Scientist: The target is 8-oxo-dGTP diphosphatase: MSTPEFVLALREKIGHAPLWLSGVTGVVVRDADASDPEILLVRRADNGAWTPVTGIIDPGEHPADAMVREVAEETGIEATPVRLARVGVTRPGVYPNGDQVQFIDLTFRLAWRSGEPHPADGENTDARWCPVSELPALDDDMQARVDAALADDERTAFFTGGELVR

The starting nanobody, numbered sequentially along the chain, is: QVQLVESGGGLVQAGGSLRLSCAASGSTFSIDIMGWYRQAPGKQREVVATSTRNGITNYADSVKGRFTISRDNDKNTVDLQMNNLKPEDTADYYCRAKLIFNEYSSLSYWGQGTQVTVSS

The two are predicted to dock like this:
Amino acid sequence: MSTPEFVLALREKIGHAPLWLSGVTGVVVRDADASDPEILLVRRADNGAWTPVTGIIDPGEHPADAMVREVAEETGIEATPVRLARVGVTRPGVYPNGDQVQFIDLTFRLAWRSGEPHPADGENTDARWCPVSELPALDDDMQARVDAALADDERTAFFTGGELVR
Amino acid sequence: QVQLVESGGGLVQAGGSLRLSCAASGSTFSIDIMGWYRQAPGKQREVVATSTRNGITNYADSVKGRFTISRDNDKNTVDLQMNNLKPEDTADYYCRAKLIFNEYSSLSYWGQGTQVTVSS
């Protein structure tokens, strides 16, 4: 979740100009064959929202490797990528400091391998397994990423003409 | 642009107490997380305690029940009350302030550190 050094270096050169960045969202699933599988959620410190693990892909880093790294750093969980579930673009954003951003988001489904979730590095206030039947409220965009990762259809979802398709 | 100034470190006997203070300046935005980290010689920096704007706190297992973090949002200060200190608490203690922008991005600012030494 921390802003990478390469972004900080770019800001020194370009100021607040819009940046296109590449982000990952990871939906880690435990007990996938059970009647009520669980997913890994973290609680954001700024607004208290529950969300899957997310992060920025570093230069030269493969997206699935970035996703595994972010899951481990944020929660202490070891997980294996299963599939790329969704590709989309976030709404343009302006941070409180004036920095303008927009992300290409790659949403992955991952399978839990080991570890118990905890707020591993102080970036989140909580990390836990949540049964799919008892998920806390997620914002609509985050819910859409989770839905894509949990869908029975294993094909990658993507947008064409403003519609999500497979 | 956010600057953090720590104070309150020093030498203390085992079983004693210290209070660390950190003041953040230069921020025109609310700081989402403030916290204390420590680094003993030859070890990686580790989280000690954190506090959100809304008062949600987390503590490392090694300090639970002995350390208390408190925060004043109006003054942008965070304090760490350290009681029943042990020699293994000896470390450089660093204040951290974190601004969360979205699900992908945050900025952290670090203080210069204050040394805590706990003697037997």

Colleague: All structures and binding outcomes here are computed predictions, with no measured affinities behind them.

Scientist: Does S106Y make the nanobody a weaker binder?

Colleague: Yes, it is predicted to be weaker. In CDR3, S106 hydrogen-bonds to the backbone at the target's N-terminus, around M1 and T3. With tyrosine, no reliable bound arrangement emerges, perhaps because the ring cannot fit so close to that backbone. The starting design remains the incumbent.

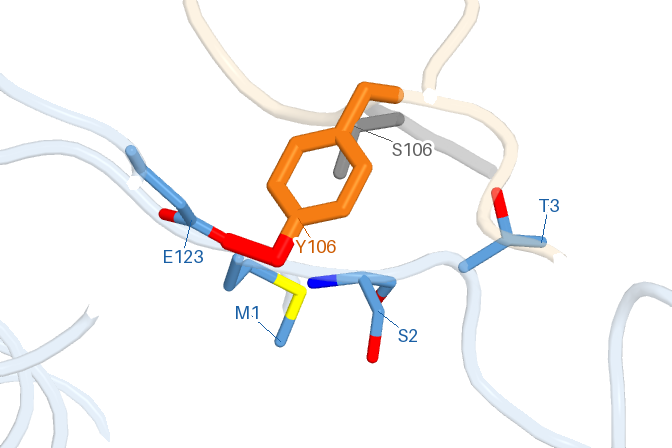
S106Y near target M1, S2, T3 and E123, with the old side chain gray, the new one orange and the target's residues blue. In every panel, a dashed line is a polar contact in that particular model; the text counts only contacts that most of the models share.

Scientist: Does K98I improve, impair or maintain binding?

Colleague: It likely improves it greatly, and becomes the incumbent. K98 in CDR3 forms a salt bridge with target E123, whereas isoleucine only grazes G122 and E123. Binder R53 loses its hydrogen bond to target D46, but I33 and S106 now reach E123, and R96 bonds to the backbone of target D121. Since R96 already pairs with E123, the lysine may be redundant, and a shorter side chain may let that loop settle closer.

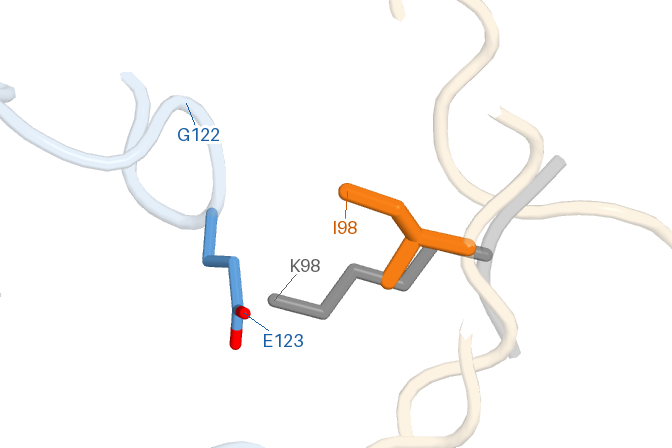
K98I beside target G122 and E123.

Scientist: Does N102D make the binder stick better?

Colleague: Yes, predicted binding improves, so we keep it. Both side chains at this CDR3 position pack against target Y95 and hydrogen-bond to it, so the contacts alone don't explain the gain. Aspartate has nearly the same shape, and its charged carboxylate may be the better hydrogen-bond acceptor.

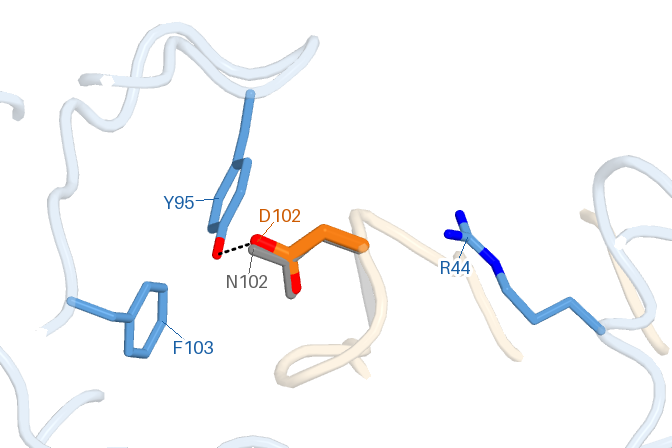
N102D with target R44, Y95 and F103.

Scientist: Is the F101Y candidate a weaker binder?

Colleague: Yes, weaker in the prediction, so F101 stays. Its ring lies against target Y95, P96 and N97. Tyrosine adds hydrogen bonds to target N97 and D99 but leaves P96, which binder L99 picks up. Meanwhile, binder S105 loses target Y95 and Y104 loses target I56. Satisfying the new hydroxyl may pull CDR3 out of a better fit.

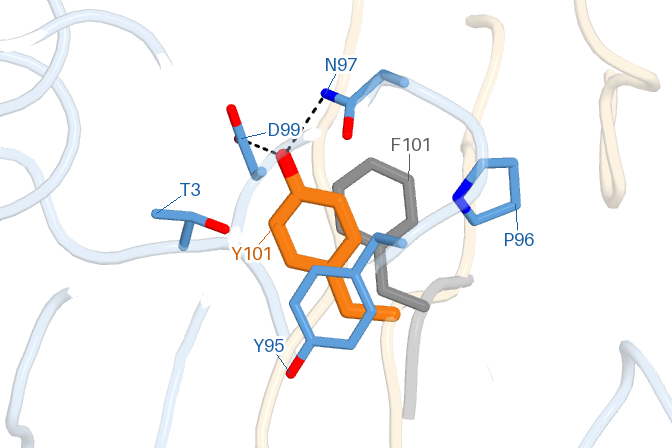
F101Y among target T3, Y95, P96, N97 and D99.

Scientist: What is the estimate for N58S+I98V+D102H?

Colleague: It likely impairs binding severely, and the incumbent stands. In the incumbent, N58 in CDR2 bonds to the backbone of target T125, I98 rests on E123, and D102 holds Y95. The candidate has no dependable docked structure. Replacing aspartate with a bulkier ring is a plausible cause, but the edits cannot be separated.

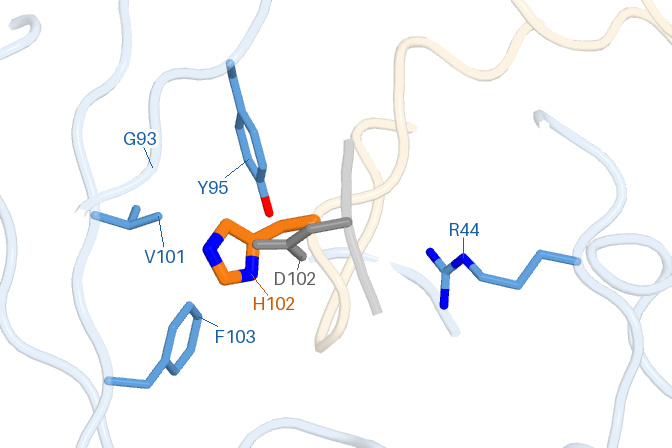
D102H with target R44, G93, Y95, V101 and F103.

Scientist: Does D32T+E103Y+S106I tighten binding?

Colleague: No, predicted binding is far worse, so none of these is kept. D32 in CDR1 sits against target D46, E103 forms a salt bridge with target R145, and S106 holds the N-terminus and E123. Afterwards, the nanobody cannot be placed with confidence. Putting largely nonpolar side chains at the polar sites 103 and 106 could be costly, though no single edit can be blamed.

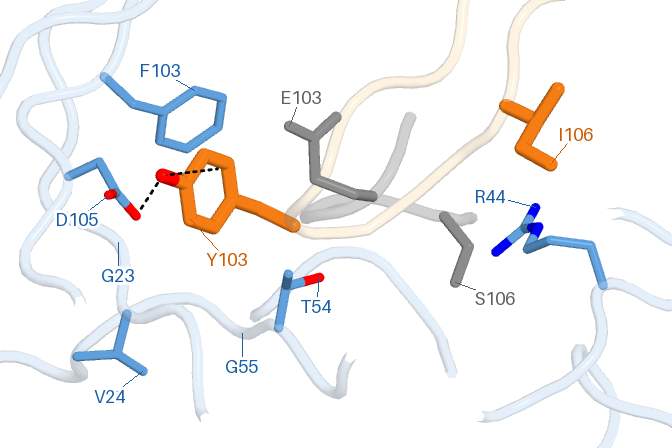
E103Y and S106I with target G23, V24, R44, T54, G55, F103 and D105.

Scientist: Does E103G on its own weaken binding?

Colleague: Yes, the predicted loss is large, and E103 stays. Besides pairing with R145, this CDR3 glutamate packs against target T54 and M142, and its backbone bonds to T54. Glycine keeps no stable contact, and even CDR2 loses its hold on target T125. Glutamate seems to anchor the loop despite the like charge of target D141 nearby, and glycine's flexibility may add to the cost.

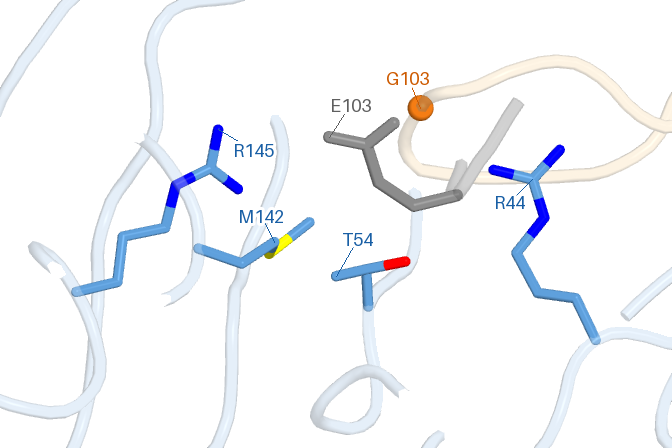
E103G with target R44, T54, M142 and R145.

Scientist: Does Y104F improve, impair or maintain binding?

Colleague: It likely maintains it, so the incumbent is unchanged. Binder Y104 nestles among target G23, T54, G55, I56, T90, F103 and D105, and hydrogen-bonds to D105 and R145. Phenylalanine gives up those bonds and the contacts with I56 and T90, but keeps the rest and adds V24. The ring appears to matter most; the hydroxyl's bonds may only repay the cost of taking it out of water.

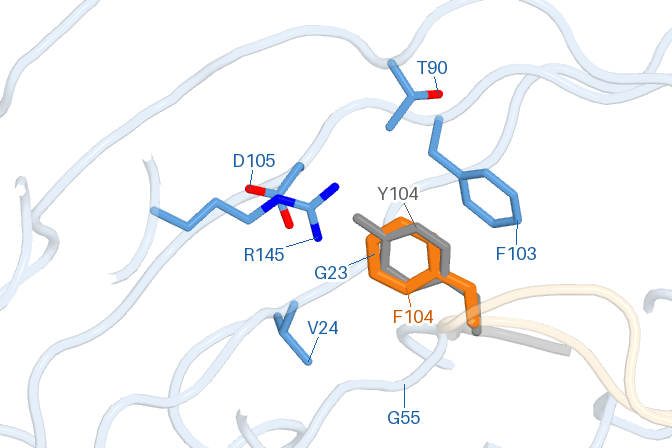
Y104F among target G23, V24, G55, T90, F103, D105 and R145.

Scientist: Does F101L+E103D+S105R give a better grip?

Colleague: No, the modelled binding is much worse, and we drop it. L101 retains target Y95 but loses P96 and N97. The shorter D103 pairs with target R44 instead of R145 and lies near the like-charged D139. R105 trades serine's hydrogen bond to Y95 for one to target T3 and a salt bridge with D99, but approaches the positive R11. Lost packing or charge repulsion could each contribute.

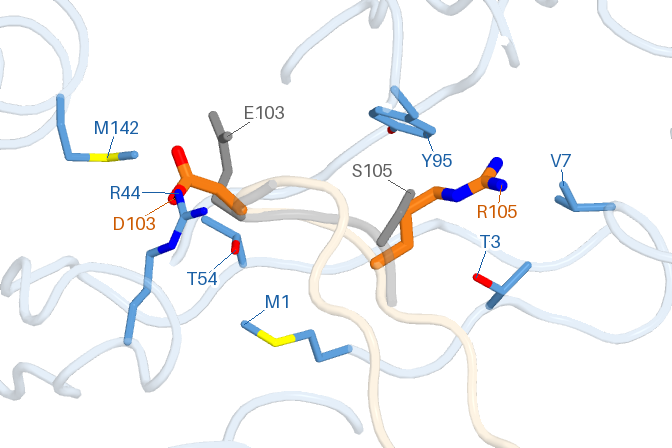
S105R and E103D with target M1, T3, V7, R44, T54, Y95 and M142.

Scientist: Does S105M make it a weaker binder?

Colleague: Not weaker; it is predicted to be stronger, and becomes the incumbent. S105 in CDR3 touches and hydrogen-bonds to target Y95. Methionine forfeits the bond but spans target T3, I56 and Y95. Arginine reaches the same residues, so methionine's appeal may be that it covers this largely nonpolar patch without bringing a charge.

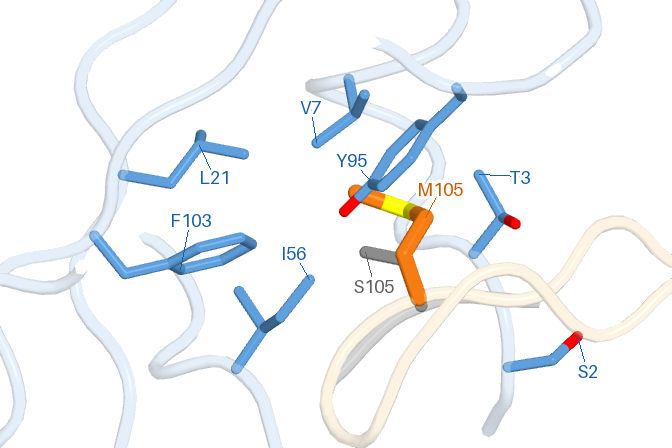
S105M among target S2, T3, V7, L21, I56, Y95 and F103.

Scientist: How would you estimate the effect of D102V?

Colleague: It likely impairs binding heavily, so D102 stays. Aspartate packs against and bonds to target Y95, while the valine candidate yields no trustworthy complex. Valine's side chain cannot hydrogen-bond, and its branching may distort the loop. Either would fit a site that accepts asparagine and prefers aspartate.

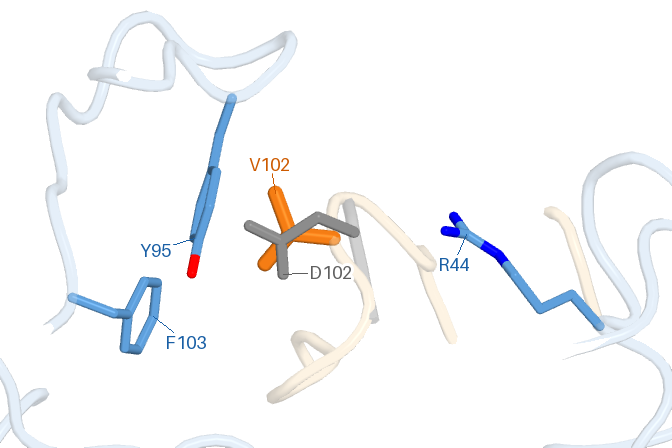
D102V with target R44, Y95 and F103.

Scientist: With M105 in place, does Y104F make the binder stick better?

Colleague: No, predicted binding stays roughly where it was, and Y104 is retained. Phenylalanine again occupies the pocket around target G23, T54, G55 and F103, without the hydrogen bonds to D105 and R145. Binder R96 also loses a bond to target S2. The hydroxyl looks dispensable with either neighbour at 105.

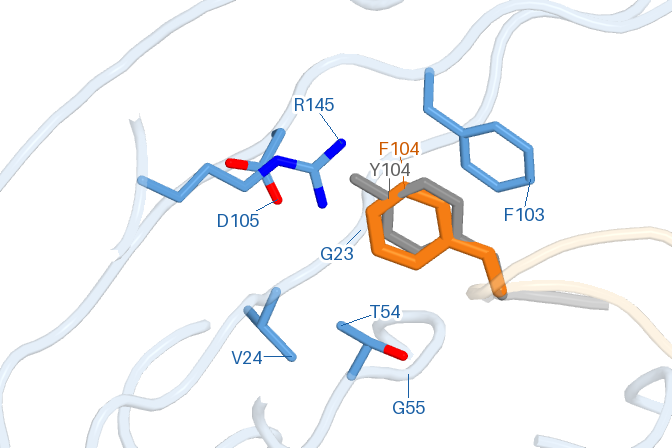
Y104F with target G23, V24, T54, G55, F103, D105 and R145.

Scientist: Is F29S+I33V+N58T a weaker binder?

Colleague: No, it is computed to be stronger, and all three edits enter the incumbent. In CDR1, F29S gives up packing on target P96 and N97, and I33V exchanges contact with target A45 and E123 for a light touch on A45 and G122. In CDR2, T58 packs against target T125 in place of asparagine's hydrogen bond. Binder T52 gains A45 and I100 gains E123, while T50 loses packing on G122. Smaller side chains may let the nanobody seat better, but no edit earns individual credit.

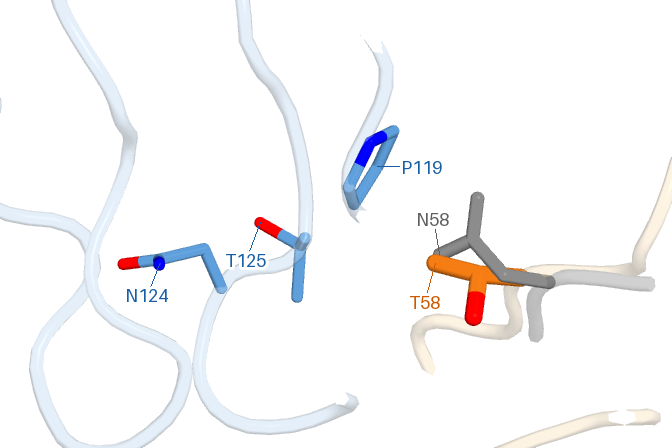
N58T beside target P119, N124 and T125.

Scientist: Does T50R+I56T+S106R improve, impair or maintain binding?

Colleague: It likely impairs it badly, so the incumbent holds. T50 only brushes target G122, whereas R50 packs there and bonds to the D121 backbone, which binder Y37 and R96 both lose. Shortening binder I56 to threonine releases target T125, as does T58. R106 keeps a backbone bond to T3 but loses M1, and merely packs on E123 where serine hydrogen-bonds. The arginines may crowd out existing contacts, though the effects are entangled.

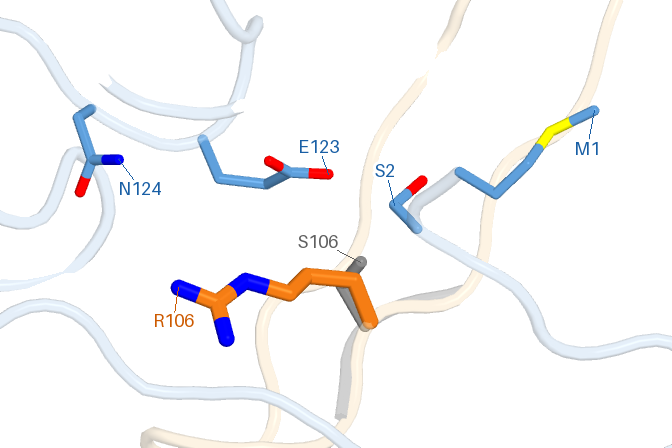
S106R with target M1, S2, E123 and N124.

Scientist: Does the reversion D102N help the binder stick?

Colleague: No, it makes predicted binding worse, and we keep D102. Asparagine still packs against and bonds to target Y95. Elsewhere, binder M105 gains target F103, while Y104 loses target I56 and S108 loses S2. Aspartate now wins in both backgrounds, which suggests that its charge matters.

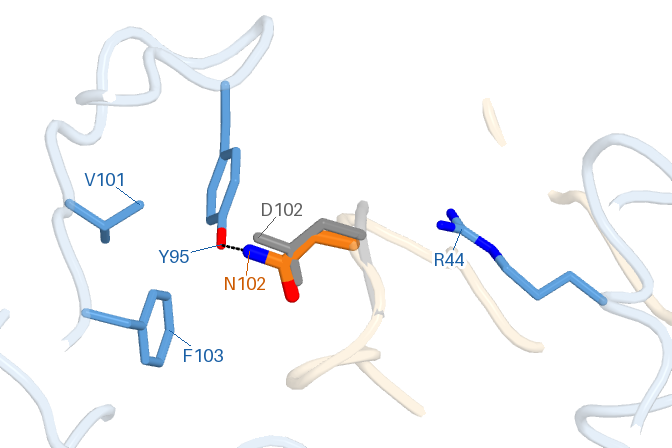
D102N with target R44, Y95, V101 and F103.

Scientist: Does R96H make this a weaker binder?

Colleague: Yes, it is predicted to be weaker, so R96 stays. At the base of CDR3, arginine forms a salt bridge with target E123 and bonds to the D121 backbone. Histidine makes no lasting contact, and binder Y37 and T58 also let go of target D121 and T125. Shorter and mostly uncharged, it probably cannot secure this acidic loop.

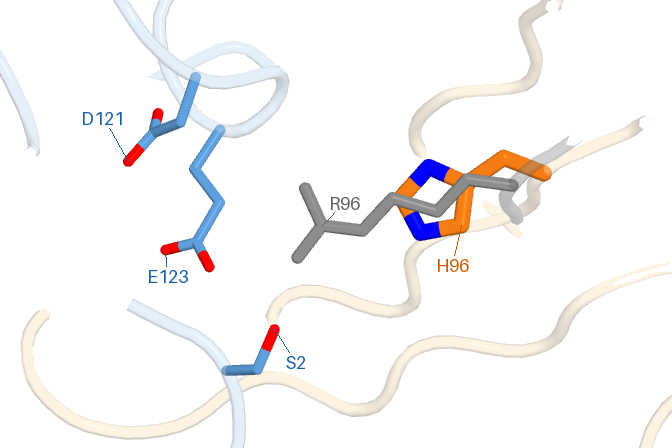
R96H with target S2, D121 and E123.

Scientist: Which design is best overall?

Colleague: The incumbent, F29S+I33V+N58T+K98I+N102D+S105M, which has a confidently modelled interface and is predicted to bind far better than the start: QVQLVESGGGLVQAGGSLRLSCAASGSTSSIDVMGWYRQAPGKQREVVATSTRNGITTYADSVKGRFTISRDNDKNTVDLQMNNLKPEDTADYYCRAILIFDEYMSLSYWGQGTQVTVSS

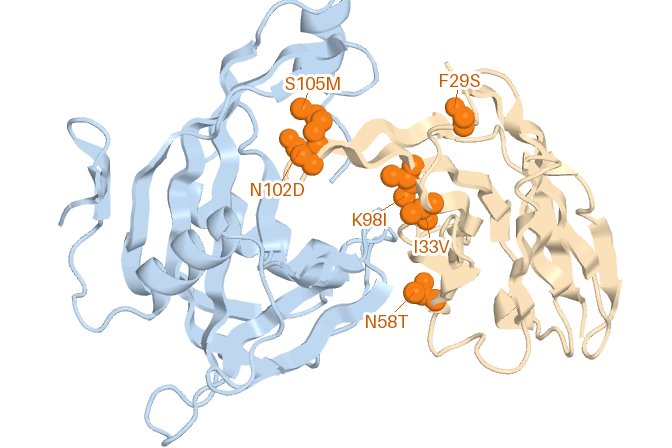
The whole final complex, with the target pale blue, the binder pale orange and side chains that differ from the start as orange spheres.

Scientist: What does this target want from a binder?

Colleague: The predictions favor an interface carried by CDR3. They call for glutamate at 103 to reach target R145, and an aromatic ring at 104, tyrosine or phenylalanine, in the pocket by target G23 and F103. Around target Y95, they favor phenylalanine at 101, aspartate at 102 and methionine at 105. The target's D121 to E123 loop suits arginine at 96 with a nonpolar isoleucine at 98, and its N-terminus suits a small serine at 106. Binder I56 and T58 add packing on target T125, and smaller residues at 29 and 33 are favored as a set with T58.

The predictions argue against bulk at 106, valine at 102, glycine at 103, histidine at 96 and a hydroxyl on the ring at 101. Extra hydrogen bonds and salt bridges are no guarantee of better predicted binding here, especially when they displace contacts that already fit.